# Reshaping a nanobody against a TetR family regulator

The target was a TetR family transcriptional regulator from Cryobacterium.

Target sequence: MINGRTDSCVEDTSLITLSVLIQVLPESRVESMATPDIAESRGRGRPPTVSVDAVAEIGLGLFLANGFDETTMTNIASAAGIGRKTLFNYFPNKADIVWNRFNRQLEDLTNALEHAPIDIVSTDAVVAAVLSGLHTHPAVLPIMRAEVTLIQAVPSLQSYAYMQGRPWRDAITRFIADREGLDPDDTLPEVLGHGYWHAMFVGFRKWLHSGQSSPLPYVETALRDYSRALQAAFAHEKTQ

Starting nanobody, numbered sequentially along the chain: EVQLVESGGGLVQAGGSLRLSCVASGITRPLIFMAWYRQPPGNERDWVATIFVPYTNYADSVKGRFTVSRDNAKNTLYLQMNSLEPEDTATYYCWDHLRRIWGQGTLVTVSS

The two are predicted to dock like this:
């Protein structure tokens, strides 16, 4: 039962497009990634304090140039022109530098799930929300490629990504359980949360090997392949 | 103090080529995260290309025609522009993302 609606339901053939995703994202977040603030080449005031994002980007550059294990927090602090205390306030450990953008992606995922139209299929809503959280202005795609490359290549970063990804998987698990009238502690919602997590990383892996600029088509394909396999399995089970 | 100065702009016929340079002065670190933007007359500044060493990406409108590169020894970022079209007419700016500074710009005019 959908509150405030008649008992009509959306057909299973309905699909979310990127235009629907734009409707659920804050306008300021989308626009702020397109063009940096315009200023004259000489500053109109003091240079800004080195931001957390800038420090992470410096660290990523060092990881790519010198190797993840070979780069120390002291190297990063020196390159960023900040003290070690400030660096550790920003990033408690080296792996957090690679994971710097994930909290924003998780926020975007969560917001998209919270605002998903009631009349769409829950798995379509999940696909749309995952793609929303991976918002990738083309100008910053080289950063995302750096992050995903390191995670795929460095075993300790793979382990860290799985551990840090728990809130992401839980958000999907809880959303599906709520939409389908299930207990989030049931096996099925948890399997789906884990399944979409790993499907997303399969999509990223295919993207890295393709050489193409955008990960979104590859991640979308992987997520939708997972959804179709589930739909086929459940439809068959119902007829048995 | 860090400054970026673009050069290499000018008038060129459609189908021609230009190479823009962006020389960075006062830097103590390599050019790692740099971009080119352009501002067509009467329009907003648009992204053209990014380099986050070793990775690059390009706007669809210039992909295959433009190449961003750098010479670390000279602290210089380049934009090689081939097969120029009249719609490429703009003031071109380099952007240092880590330091959040713009260059002063260099004008490119492509005539038909």
């Amino acid at each position: 039962m959908i509150n405030g609606r008649t008992d009509s339901c959306v057909e299973d053939t309905s699909l979310i497009t990127l235009s629907v995703l734009i409707q659920v994202l804050p306008e300021s977040r989308v626009e702020s990634m397109a063009t940096p603030d315009i200023a004259e080449s000489r500053g109109r005031g003091r240079p800004p304090t080195v931001s957390v994002d800038a420090v992470a980007e410096i660290g990523l550059g060092l990881f790519l140039a010198n190797g993840f294990d070979e780069t120390t927090m002291t190297n990063i602090a020196s390159a960023a022109g900040i003290g070690r205390k400030t660096l550790f306030n920003y990033f408690p450990n080296k792996a957090d530098i690679v994971w710097n953008r994930f909290n924003r992606q998780l926020e975007d995922l969560t917001n998209a799930l919270e605002h998903a139209p009631i009349d769409i299929v829950s798995t379509d809503a999940v696909v749309a929300a995952v793609l929303s959280g991976l918002h990738t202005h083309p100008a910053v795609l080289p950063i995302m490629r750096a992050e995903v490359t390191l995670i795929q290549a460095v075993p300790s970063l793979q382990s860290y990504a799985y551990m840090q990804g728990r809130p992401w998987r839980d958000a999907i698990t809880r959303f599906i359980a709520d939409r389908e009238g299930l207990d989030p502690d049931d096996t099925l919602p948890e399997v789906l949360g884990h399944g979409y997590w790993h499907a997303m990383f399969v999509g990223f892996r295919k993207w890295l090997h393709s050489g193409q600029s955008s990960p979104l088509p590859y991640v979308e394909t992987a997520l939708r392949d997972y959804s179709r396999a589930l739909q086929a399995a459940f439809a068959h089970e119902k007829t048995q | 103090e860090v400054q970026l100065v673009e050069s290499g702009g000018g008038l060129v016929q459609a189908g021609g080529s230009l190479r823009l340079s962006c020389v960075a002065s006062g830097i103590t670190r390599p050019l790692i995260f740099m971009a080119w933007y352009r501002q067509p007359p009467g329009n907003e500044r648009d992204w053209v290309a990014t380099i986050f060493v070793p990775y690059t990406n390009y706007a669809d409108s210039v992909k295959g025609r433009f190449t961003v590169s750098r010479d670390n020894a000279k602290n210089t970022l380049y934009l090689q522009m081939n097969s120029l079209e009249p719609e490429d007419t703009a003031t071109y700016y380099c952007w240092d993302h880590l330091r959040r500074i713009w260059g002063q710009g260099t004008l490119v005019t492509v005539s038909s």

Every structure and every effect on binding here was a computational prediction, not a measurement.

## The CDR2 loop

The first step swapped T to E at position 50 of the binder. T50 had touched target A139 and P142 and hydrogen-bonded to the A139 backbone. In predicted binding, the advantage went to the starting design by far. The variant found no reliable pose, perhaps because a longer, charged side chain did not suit this nonpolar patch.

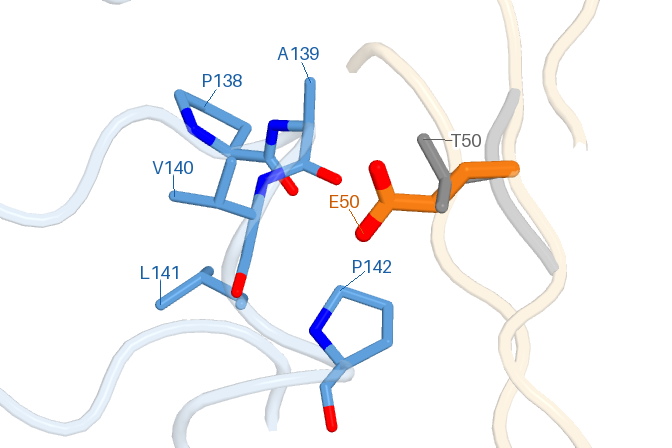
T (gray) to E (orange) at position 50, overlaid on the earlier pose beside target P138 to P142 (blue). In every panel, a dashed line is a polar contact in that particular model; the text goes by what most predictions agree on, which may be fewer bonds.

Next came V to F at position 53, where valine had only grazed target L64. With this swap, predicted binding got better, making it the running best. F53 also just grazed L64, so its own contacts did not explain the gain. Elsewhere, binder L98 reached target A54, while binder W102 met target S41 and lost a hydrogen bond to the target's D37 backbone.

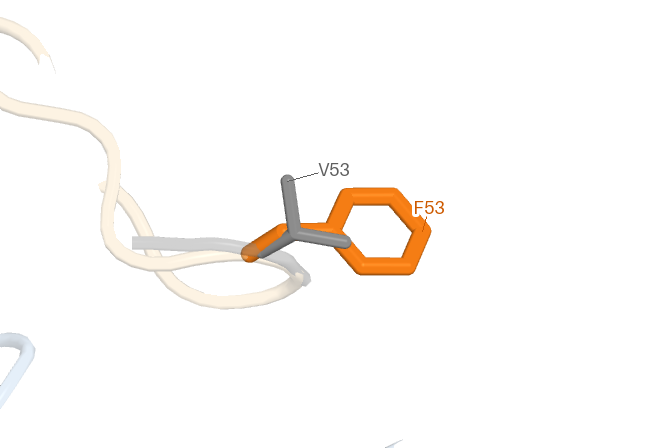
V to F at position 53, with no target residue near enough to draw.

## Where CDR3 and CDR2 met the helices

The third step swapped L to F at position 98, which had rested on target A54, E57 and I58. The modelled interface was worse than that of the running best. F98 kept A54 and I58 but lost E57, suggesting that the ring fitted this helix less neatly.

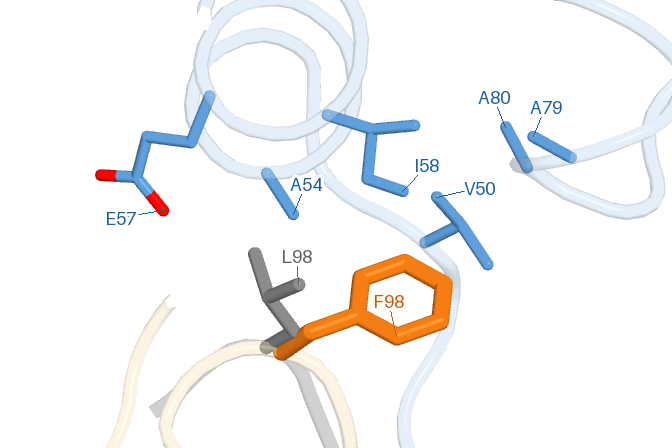
L to F at position 98, near target A54, E57 and I58.

Then came Y to T at position 55, whose ring had lain against target L64, P142, R145 and A146. The running best held a large advantage in predicted binding. No dependable pose emerged, probably because threonine was too short to span that surface.

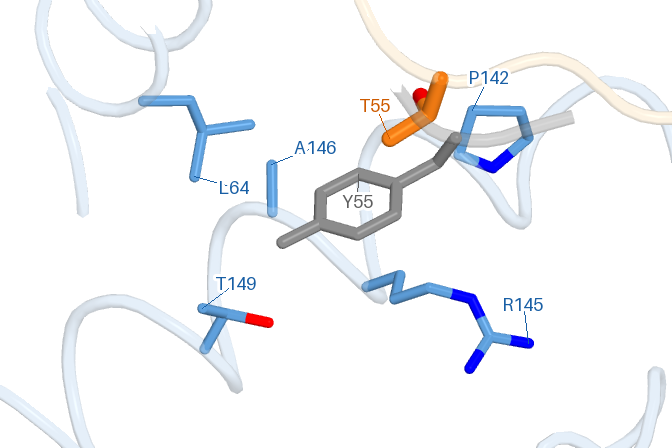
Y to T at position 55, near target L64, P142, R145 and A146.

The fifth step paired Y to F at position 55 with N to E at position 57. Y55 had those same partners, while N57 had touched target P142 and hydrogen-bonded to the P138 backbone. With this pair, predicted binding improved, and both swaps joined the running best.

F55 kept the ring's contacts and added target T149. Binder E57 lay against target P138, L141 and P142, formed a salt bridge with R145 and hydrogen-bonded to S213. Keeping the ring while adding a complementary charge plausibly helped, though neither swap was tested alone.

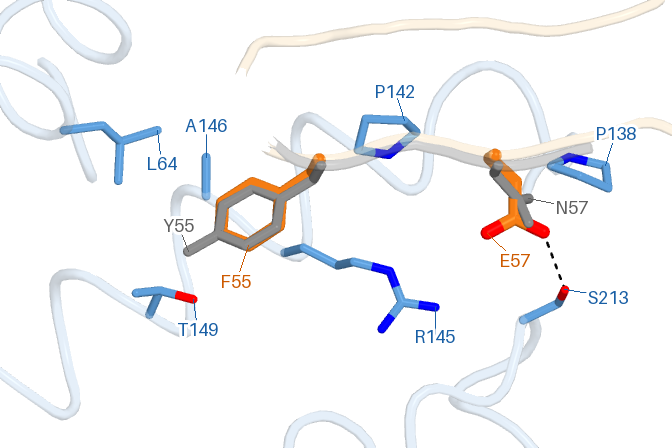
Y to F at position 55 and N to E at position 57, near target P142, R145, T149 and S213.

## Between the helices and along the target's P36 loop

The sixth step swapped F to S at position 52. F52 had nestled among target E57, L60, G61, L64, P142, I143 and A146. The computed interface was far worse than that of the running best. The binder had no convincing pose, likely because small, polar serine left a largely hydrophobic pocket empty.

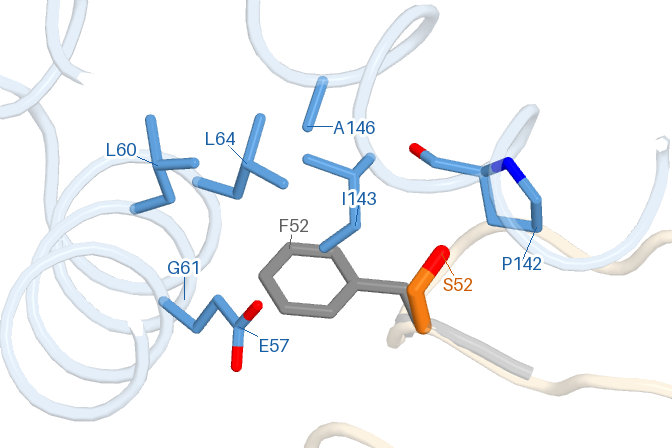
F to S at position 52, overlaid on the earlier pose near target L60, L64 and I143.

In CDR3, W to I at position 95 replaced a ring that had leaned on target P36. On predicted binding, the advantage stayed with the running best. I95 made no lasting contact, the pose shifted, and binder R45 lost target I38. Aromatic rings pack well against proline, so W95 may have steadied this edge.

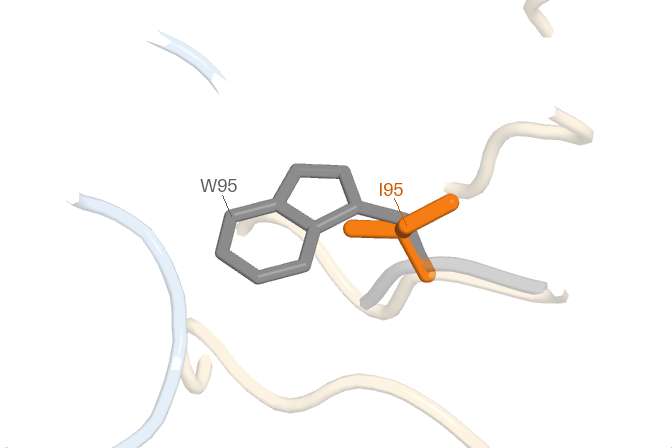
W to I at position 95, with the old binder overlaid on the new pose and no target residue near enough to draw.

The eighth step tried F to L at position 52, in the pocket between the target helices bearing L60 and I143. Here, predicted binding got much worse. L52 retained only target P142 and I143, suggesting that hydrophobicity without the ring's size and shape was not enough.

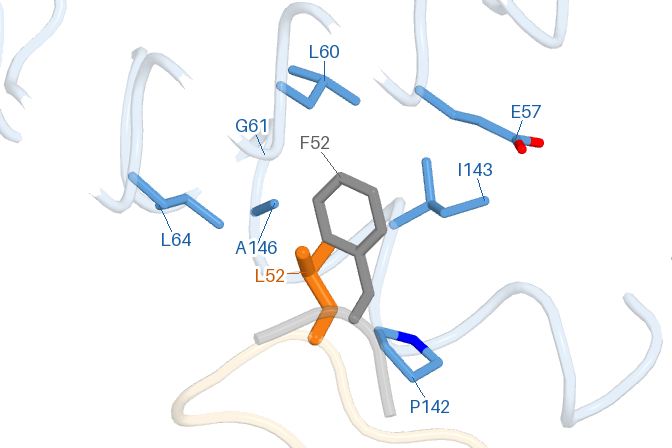
F to L at position 52, near target L60, L64, P142 and I143.

F to K at position 52 replaced the same pocket-filling ring. The predicted interface fell far below that of the running best. No reliable pose was found, presumably because lysine lacked the flat shape and brought a charge that was costly to bury.

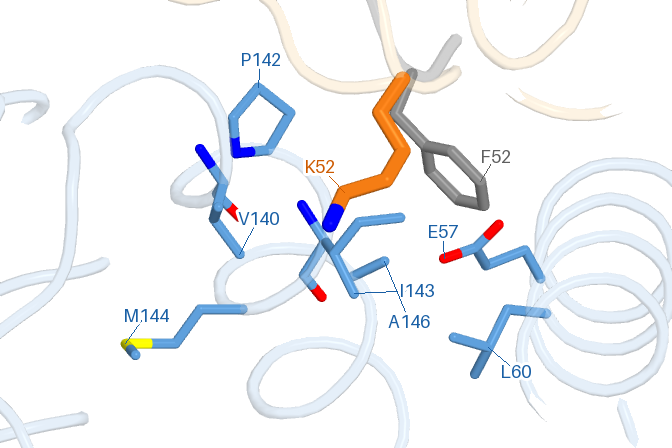
F to K at position 52, overlaid on the earlier pose near target E57, L60 and I143.

The tenth step combined T to F at position 50 with F to N at position 53. T50 had sat against target A139 and P142, and F53 had brushed target L64. Predicted binding favored the running best over this pair.

F50 touched target P138 and A139 but not P142, and N53 still brushed L64. Binder W47 lost target H137 and A139, and binder F55 lost target T149. Bulk at position 50 may have displaced its neighbors, but the two swaps could not be separated.

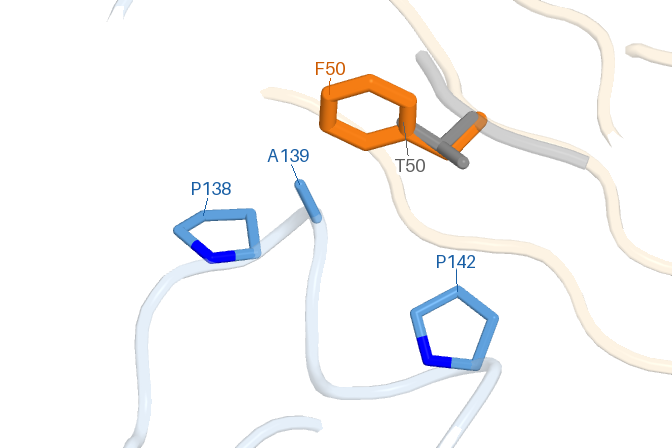
T to F at position 50, near target P138, A139 and P142.

Next, F to N at position 52 exchanged the ring bridging the two target helices for an amide. With this swap, expected binding got far worse. The variant could not be placed with confidence, again suggesting that the pocket needed a large, flat, nonpolar group.

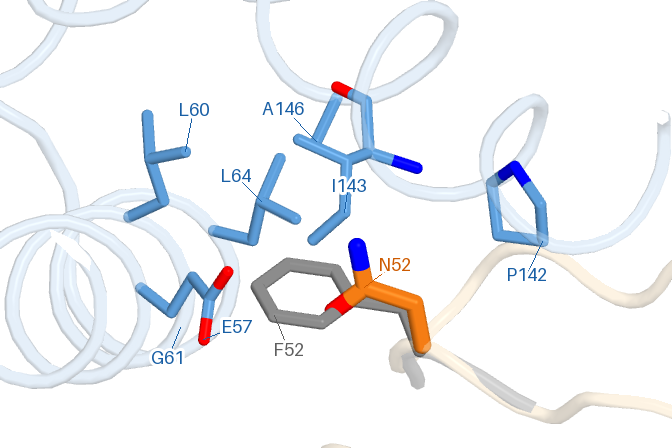
F to N at position 52, overlaid on the earlier pose near target L60, L64 and I143.

## CDR3 around the target's E57

The twelfth step swapped L to P at position 98, where leucine had touched target A54, E57 and I58. The modelled interface was better than that of the running best, so the swap was kept. P98 held all three contacts, binder I32 reached target I58, and binder R100 formed a salt bridge with target E57. Compact, rigid proline may have set the loop in a better-fitting shape.

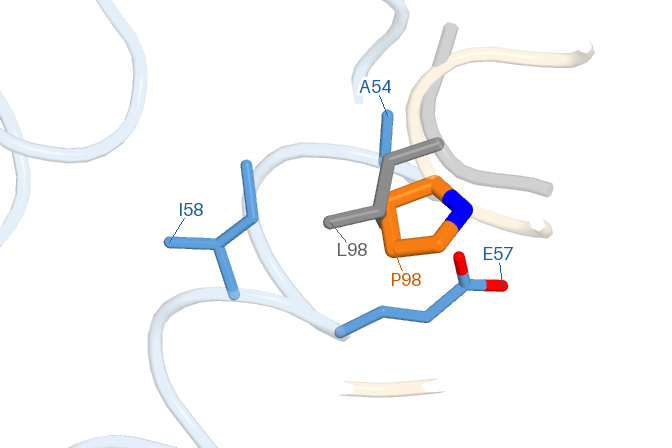
L to P at position 98, near target A54, E57 and I58.

R to K at position 100 then changed the residue making that bridge to target E57. Predicted binding was roughly a tie, and the running best stood. K100 only skimmed target S41, and binder H97 lost its hydrogen bond to target E57. Those polar links apparently added little overall.

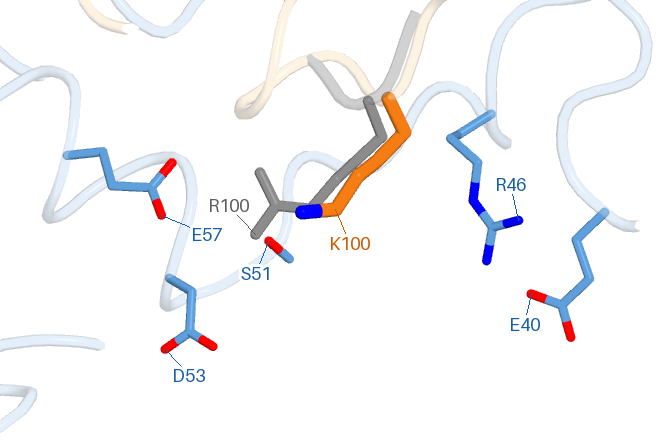
R to K at position 100, near target E40, D53 and E57.

The next step joined P to K at position 54 with H to E at position 97. P54 had made no consistent contact, while H97 had hydrogen-bonded to target E57. With these swaps, predicted binding got worse.

K54 found no steady partner, and E97 sat near the like charge of target E57. Binder F53 gained contacts with target L64 and A65, and binder R100 bridged to target E40, but binder I32, T50 and F52 lost target I58, A139 and G61, respectively. Repulsion was a plausible cause, though removing the proline could also have mattered.

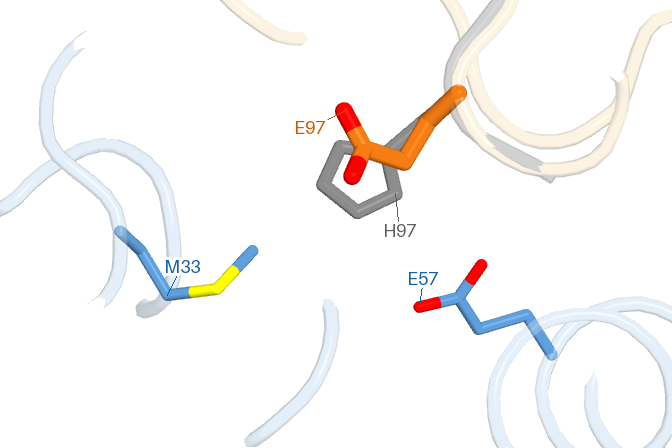
H to E at position 97, near target M33 and E57.

## The whole interface

The overall best carried V to F at position 53, Y to F at position 55, N to E at position 57 and L to P at position 98. It was predicted to bind far better than the start, with a confidently modelled interface.

Final sequence: EVQLVESGGGLVQAGGSLRLSCVASGITRPLIFMAWYRQPPGNERDWVATIFFPFTEYADSVKGRFTVSRDNAKNTLYLQMNSLEPEDTATYYCWDHPRRIWGQGTLVTVSS

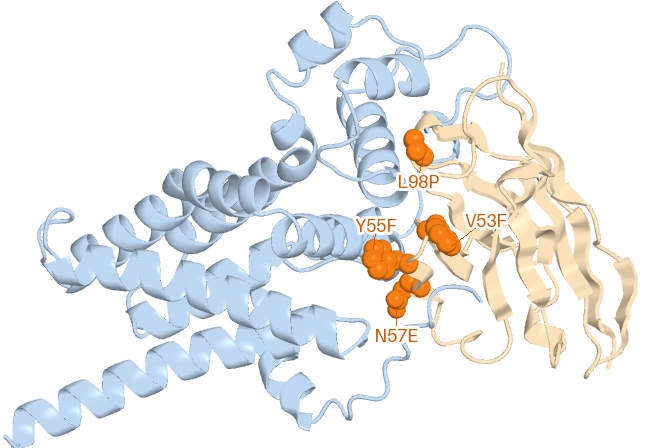
The final complex, with the target pale blue, the binder pale orange and the changed side chains as orange spheres.

The predictions favored a binder built on aromatic rings: F52 between the helices, F55 across target L64 and P142, and W95 on target P36. Around these, they favored a small threonine at position 50, proline at 98 and, for unclear reasons, phenylalanine at 53. Binder E57 was favored together with F55 and kept its hydrogen bond to target S213, although its bridge to R145 was absent from the final model. Position 100 accepted either R or K.

The predictions argued against giving up the rings at binder positions 52, 55 or 95, placing an acid at 50, or adding a bulky ring at 98. Less certainly, since they came in paired swaps, bulk at 50 and an acid at 97 facing target E57 also looked best avoided.